User: The target is a DUF433 domain-containing protein from the Bacteroidota/Chlorobiota group.

Target sequence: METSTEYKYIVKRADNKEPIIQGSRISVRDIIEQWKLGMSPEEIPNAFPHITLAQIFEALSYYQDNKDEIESFIEKNRVPERLIGTSLS

Starting nanobody, numbered sequentially like the target: EVQLVESGGGLVQPGGSLRLSCVGSGRTSSIYSTGWYRQAPGQEPEFLARIIRDGSISYADSVKGRFTISRDLAKSTVYLQMDYLKPEDTAVYYCNAITDEENPSAWGQGTQVTVSS

The two are predicted to dock like this:
């Protein structure tokens, strides 16, 4: 008896389909960028207005299952490359 | 849009001190929090400290007690005071602002800190 569950906090922006936290301008991409830069999941909510730890964990879970999608948004919006050290080619 | 510029880096002997500055310009009223990160060559970036609009502060355990974040709201400037510096603190130091804008993350260009005798 197993059922599929939709993500509770994440919706797609109507204009570009970017996954965002419902009711905010904060995207899964924004959260993942901070996590890749060394912030723990417990620290990340303090950096963003009105974002909870539950929303952070859902964003991380979304990323693990949707890496190509999120990496595509990271690449399209990468600035500045010198800080992250990741290839843009 | 918010622009950030770091300054205050340089060469210092072990045990010495430096104060880094992160000066914001543009829509600085949109800034929710400002943080400091560093990256040494060939290493992953490391979170150091963050100050939030309400004055709350967090530090990474590795720098607690040696580094102090502070701000001067009138100058739109966030500082990182670094005391008792060690060779392992050698890195490029970056500031980051999280804003309430559509692209909420703004970064400075970095400032080099070198700790050696």
């Amino acid at each position: 008896m197993e059922t599929s569950t939709e993500y509770k906090y994440i919706v797609k922006r109507a204009d570009n389909k970017e996954p965002i936290i419902q009711g905010s301008r904060i995207s899964v991409r924004d959260i993942i960028e901070q996590w890749k830069l060394g912030m723990s999941p417990e620290e990340i909510p303090n950096a963003f207005p009105h974002i909870t730890l539950a929303q952070i964990f859902e964003a991380l879970s979304y990323y693990q299952d949707n890496k190509d999608e999120i990496e595509s948004f990271i690449e399209k919006n990468r600035v500045p490359e010198r800080l992250i050290g990741t290839s843009l080619s | 849009e918010v622009q950030l510029v770091e300054s205050g880096g340089g060469l210092v002997q072990p045990g010495g001190s430096l104060r880094l500055s992160c000066v914001g310009s543009g829509r600085t009223s949109s800034i929710y929090s400002t943080g400091w990160y560093r990256q040494a060559p060939g290493q992953e970036p490391e979170f150091l400290a963050r100050i939030i609009r309400d004055g709350s502060i967090s530090y990474a355990d590795s720098v607690k007690g040696r580094f102090t974040i502070s701000r001067d709201l009138a100058k739109s400037t966030v500082y990182l005071q670094m005391d008792y510096l060690k060779p392992e603190d050698t890195a490029v130091y970056y500031c980051n602002a999280i804003t309430d804008e559509e692209n909420p993350s703004a970064w400075g260009q970095g400032t080099q800190v070198t700790v050696s005798s």

Model: All structures and binding changes here come from a computational model, not from measurement.

User: The binder's R50, in CDR2, rests against the target's A47. Does R50A improve recognition of the target?

Model: No, predicted recognition worsens, so R50 stays. The variant has no reliable docking position. Alanine probably leaves a gap where the long arginine reaches the target.

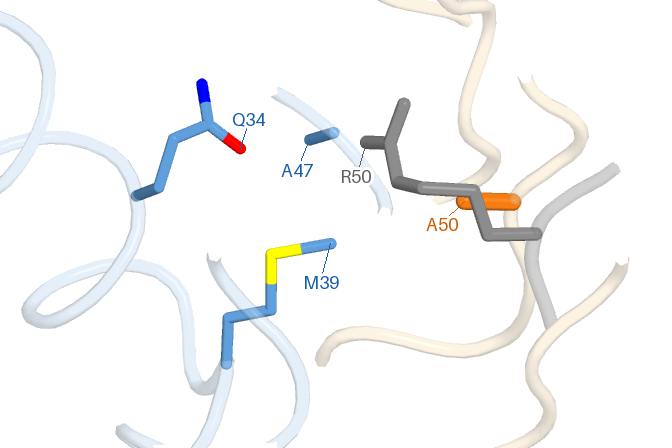
R50A near the target's Q34, M39 and A47, with the old side chain gray, the new one orange and target residues blue. Only one of the repeated predictions is pictured each time, with dashes for its possible hydrogen bonds; only those that persist from model to model count as bonds in the text.

User: Do R50P and S105G together help or hurt? R50 meets the target's A47, and S105, in CDR3, grazes its Q34.

Model: They hurt in the prediction, and neither is kept. The binding mode is again uncertain. Losing arginine may be enough to explain it, though the glycine could contribute.

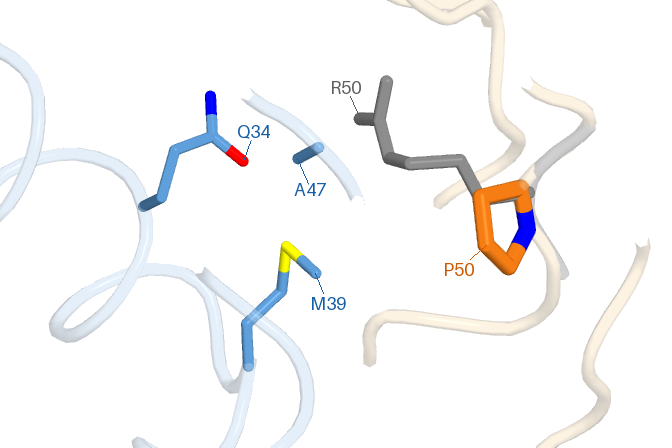
R50P, overlaid on the earlier design's pose, near the target's Q34, M39 and A47.

User: Y32, in CDR1, lies against the target's A47, F48 and P49. If I introduce Y32W, does binding go down?

Model: No, predicted binding goes up, making this the best design so far. W32 keeps those contacts and adds hydrogen bonds to the target backbone at N46 and F48. The larger ring system likely combines good packing with a better-placed polar contact.

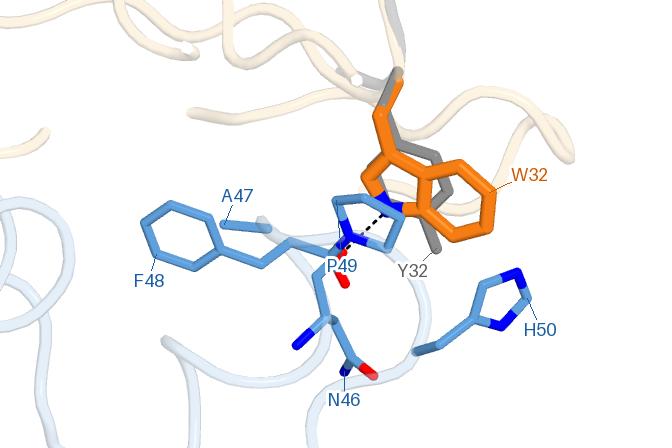
Y32W beside the target's N46 through H50.

User: Rate D100E as a modification. This CDR3 aspartate only brushes the target's R25.

Model: Most likely beneficial, by the model, and it carries forward. E100 reaches the target's P49, and the binder's E102 picks up a salt bridge to the target's R25. The extra methylene probably supplies reach without changing the charge.

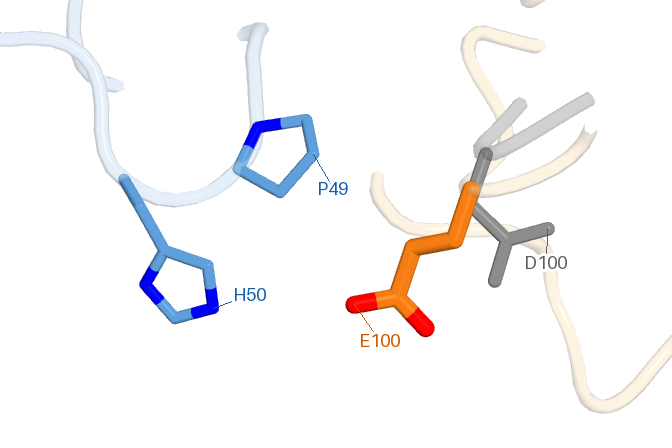
D100E near the target's P49 and H50.

User: Before I order W32Y with E101I, do they hurt binding? W32 packs and hydrogen-bonds along the target's N46 to P49, while E101 skims its R25.

Model: Yes, predicted binding suffers, and both are dropped. Y32 still packs but lacks the backbone hydrogen bonds, and I101 remains peripheral. The lost bonds probably outweigh a new contact between the binder's I98 and the target's A47, but the swaps aren't separated here.

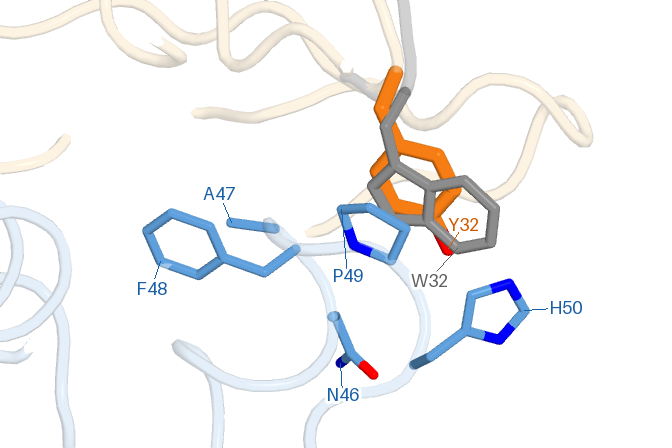
W32Y beside the target's N46 through H50.

User: S56, in CDR2, has no lasting target contact, and E102 forms salt bridges with the target's R13 and R25. Do S56I and E102W improve recognition?

Model: Yes, predicted recognition improves, and both join the best design so far. W102 lies against the target's R13, I20 and R25, and the binder's N103 gains a hydrogen bond to the target's R29. An aromatic face can suit arginines as well as a hydrophobic isoleucine. I56 stays out of contact, so tryptophan is the likelier cause, though it isn't tested alone.

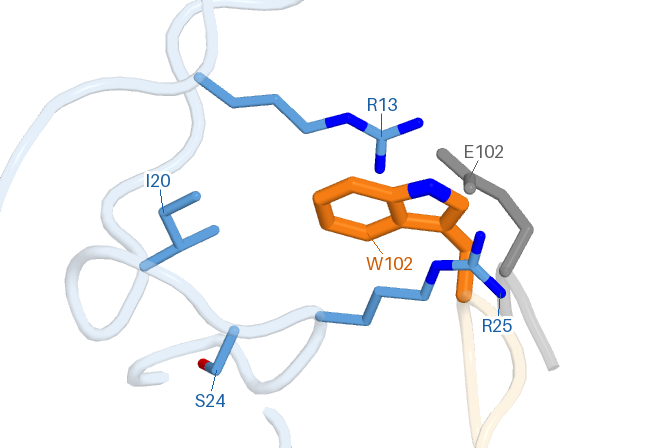
E102W among the target's R13, I20, S24 and R25.

User: S33 touches the target's A47 and hydrogen-bonds to its backbone, while P104 sits on its I26 and D30. Do S33A and P104E help or hurt?

Model: They hurt badly in the model and are discarded. No dependable pose emerges. Alanine lacks serine's hydroxyl, and glutamate would bring negative charge near the target's D30, so either could be responsible.

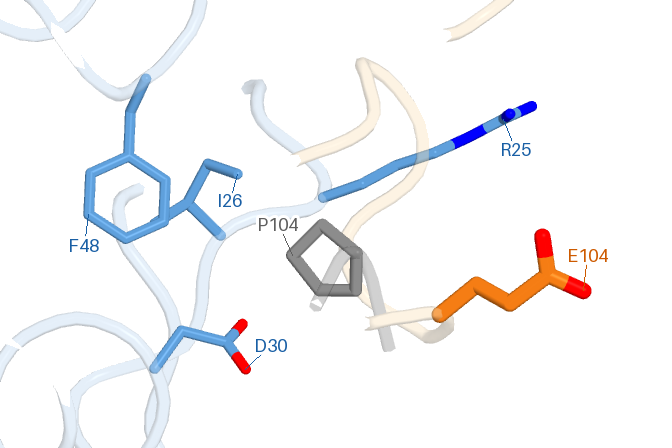
P104E, overlaid on the earlier design's pose, near the target's R25, I26, D30 and F48.

User: W32 now rests on the target's F48, P49 and H50, with both backbone hydrogen bonds. If I introduce W32Y alone, does binding go down?

Model: Yes, predicted binding drops, so W32 stays. Tyrosine covers the target's A47, F48 and P49 but makes neither bond. This supports the inference that tryptophan offers more here than aromatic packing.

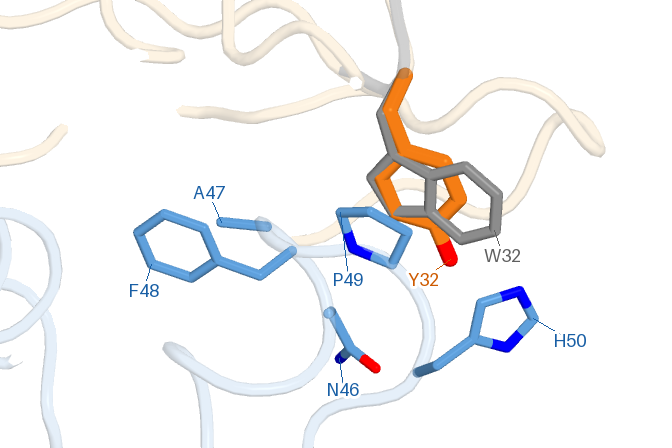
W32Y alongside the target's N46 through H50.

User: Rate I52Q. This CDR2 isoleucine leans on the target's N46.

Model: Most likely neutral, by the model, so it isn't adopted. Q52 hydrogen-bonds to both the side chain and backbone of the target's N46. However, the binder's W32 loses its bond to that residue, and E100 leaves the target's P49. The gains and losses seem to cancel.

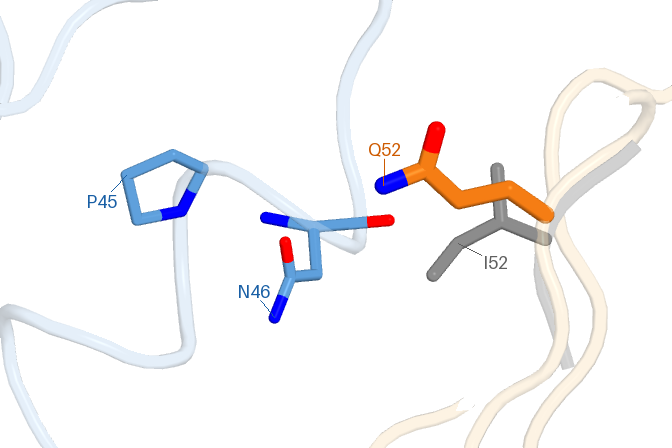
I52Q near the target's P45 and N46.

User: N96, at the base of CDR3, only grazes the target's Q34. Before I order N96Y, does it hurt binding?

Model: Yes, predicted binding suffers greatly, and N96 stays. Tyrosine still hardly meets Q34, while the binder's W32 loses its bond to the target's N46, and its F47 and I52 lose contact with the target's G38 and N46, respectively. The bulky ring may shift how the binder sits.

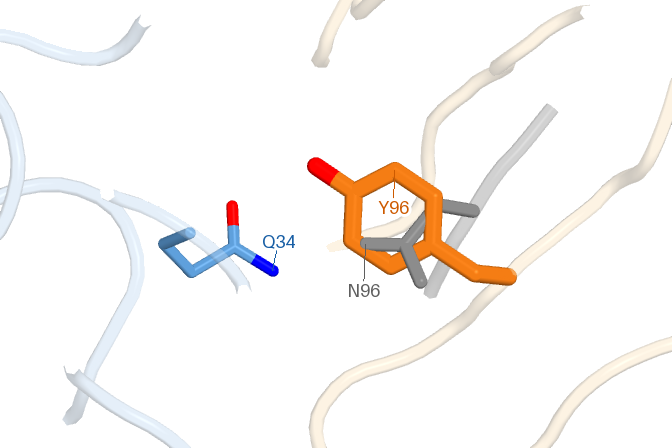
N96Y near the target's Q34.

User: Does S33T with N96Y improve recognition? S33 packs and hydrogen-bonds at the target's A47, and N96 skims its Q34.

Model: No, predicted recognition worsens sharply, and neither is kept. T33 retains the bond but not the packing, and Y96 remains marginal. The binder's W32 loses its bond to the target's F48, and its F47 leaves the target's G38 and M39. N96Y is very costly alone, so threonine's share is unclear.

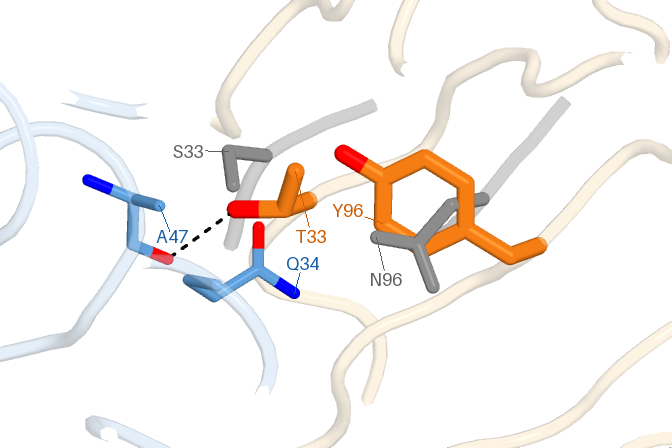
S33T and N96Y near the target's Q34 and A47.

User: W102 covers the target's R13, I20 and R25. Does W102R help or hurt?

Model: It is predicted to hurt a great deal, so it is rejected. R102 forms a salt bridge with the target's D15 but sits near the like-charged R13. The packing disappears, as does the bond from the binder's N103 to the target's R29. One salt bridge apparently cannot repay that.

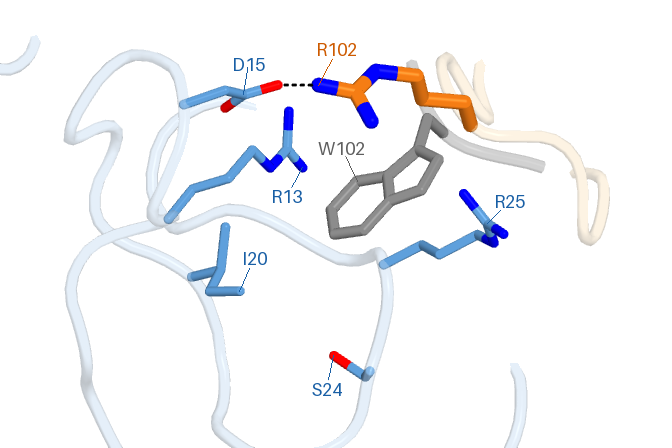
W102R among the target's R13, D15, I20, S24 and R25.

User: If I introduce W102I at that same patch of target R13, I20 and R25, does binding go down?

Model: Yes, predicted binding falls steeply, and W102 stays. Isoleucine only brushes the target's R25, and the binder's N103 again loses its bond. Hydrophobicity alone seems insufficient without a broad ring.

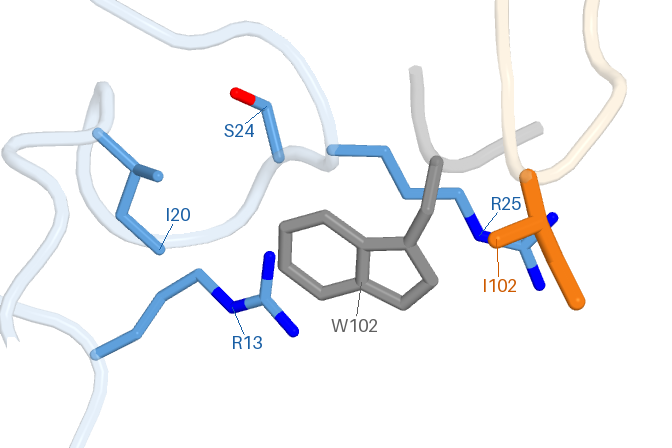
W102I among the target's R13, I20, S24 and R25.

User: Rate N96T with S105K. Both original residues just skim the target's Q34.

Model: Most likely very harmful, by the model, and both are dropped. The variant has no trustworthy pose, so contacts can't explain the loss or assign it to either swap.

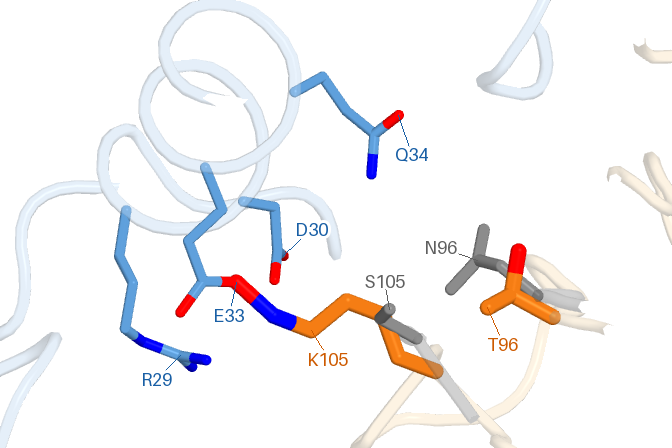
S105K and N96T near the target's R29, D30, E33 and Q34.

User: Before I order W102P, replacing the ring against the target's R13, I20 and R25, does it hurt binding?

Model: Yes, predicted binding suffers heavily, so it isn't kept. P102 scarcely reaches the target's R25. The binder's N103 loses its bond to the target's R29, and its W107 leaves the target's L83. Proline is probably too small for this patch and may also reshape the loop.

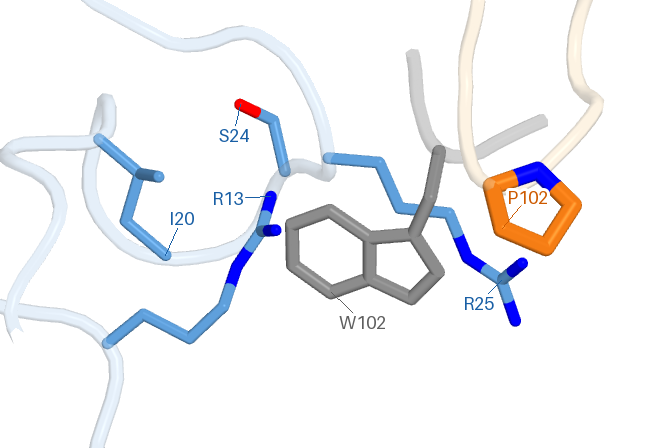
W102P among the target's R13, I20, S24 and R25.

User: In CDR2, I52 touches the target's N46 and Y59 grazes its E43. Do I52P and Y59N improve recognition?

Model: Yes, predicted recognition improves, giving a new best design so far. P52 still meets N46, and N59 remains peripheral. The gains appear nearby, where the binder's R50 reaches the target's M39 and its S58 meets the target's E43. CDR2 may settle more snugly, but neither swap can be credited alone.

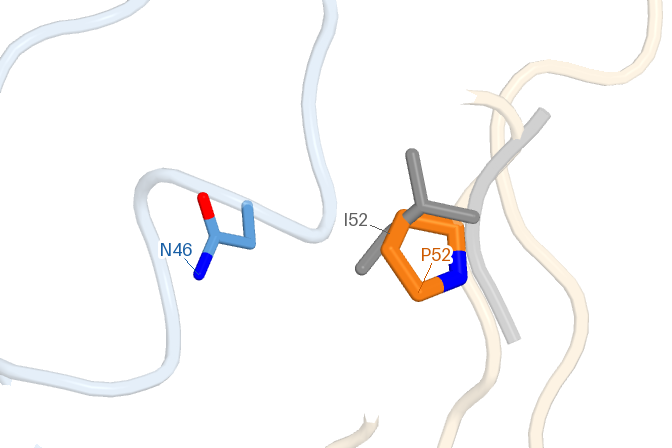
I52P beside the target's N46.

User: R50 now spans the target's M39 and A47. Does R50K help or hurt?

Model: It hurts considerably in the prediction, so R50 stays. Lysine keeps both contacts, and the binder's Q39 and P45 reach the target's L83, but its I98 loses the target's Q34 and A47. Arginine's flat guanidinium group may support the surrounding packing in a way that charge alone cannot.

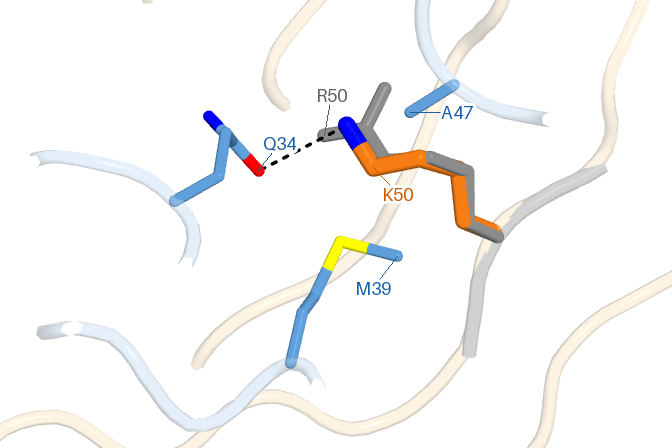
R50K near the target's Q34, M39 and A47.

User: P104 rests on the target's I26 and D30. If I introduce P104S, does binding go down?

Model: Yes, predicted binding drops, and proline is retained. S104 hydrogen-bonds to D30 but gives up the packing. Proline's nonpolar ring and stiffness are probably worth more than that bond.

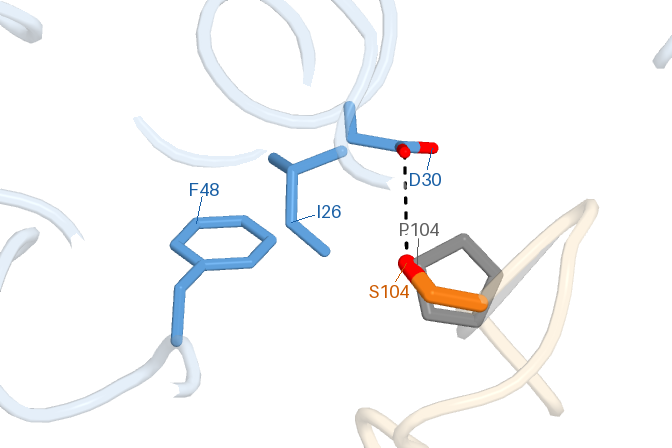
P104S near the target's I26, D30 and F48.

User: Rate S33W with E100D. S33 packs and hydrogen-bonds at the target's A47, and E100 touches its P49.

Model: Most likely very harmful, by the model, so neither carries forward. The binder's placement becomes uncertain. Tryptophan may crowd a site that fits serine, and aspartate undoes an earlier gain, but their shares are unknown.

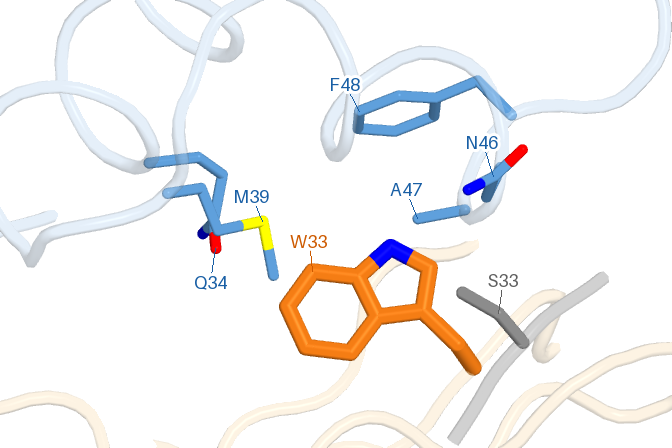
S33W near the target's Q34, M39, N46, A47 and F48.

User: Which design is best overall?

Model: The one carrying Y32W, I52P, S56I, Y59N, D100E and E102W. It has a confidently modelled interface and is predicted to bind far better than the start.

Its sequence: EVQLVESGGGLVQPGGSLRLSCVGSGRTSSIWSTGWYRQAPGQEPEFLARIPRDGIISNADSVKGRFTISRDLAKSTVYLQMDYLKPEDTAVYYCNAITEEWNPSAWGQGTQVTVSS

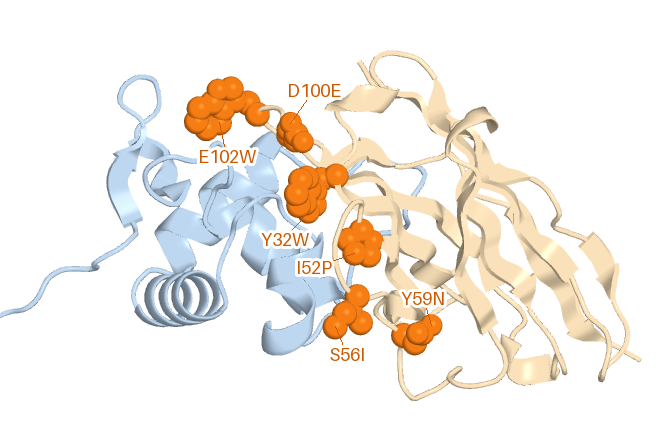
The final complex, with the target pale blue, the binder pale orange and changed side chains as orange spheres.

User: What does this target want from a binder?

Model: The predictions favor two tryptophans. The binder's W32 packs against the target's F48, P49 and H50 while hydrogen-bonding to the neighboring backbone, and W102 spreads across the target's R13, I20 and R25.

Around them, they favor arginine at binder position 50 against the target's M39 and A47, glutamate at 100 to reach its P49, and proline at 104 on its I26 and D30. A small serine at 33 appears suited to the target's A47, and P52 with N59 is favored as a pair. The binder's E101 and N103 add polar links to the target's R25 and R29, while I98 packs against its Q34, A47 and F48. The binder's framework residues Y37, P45, F47, Y94 and W107 cover the target's L37 to M39 and L83, though none is varied here.

The predictions argue against replacing R50, even with lysine, giving up either tryptophan, or putting a bulky ring at 96. They also caution against trading established packing for a lone hydrogen bond or salt bridge.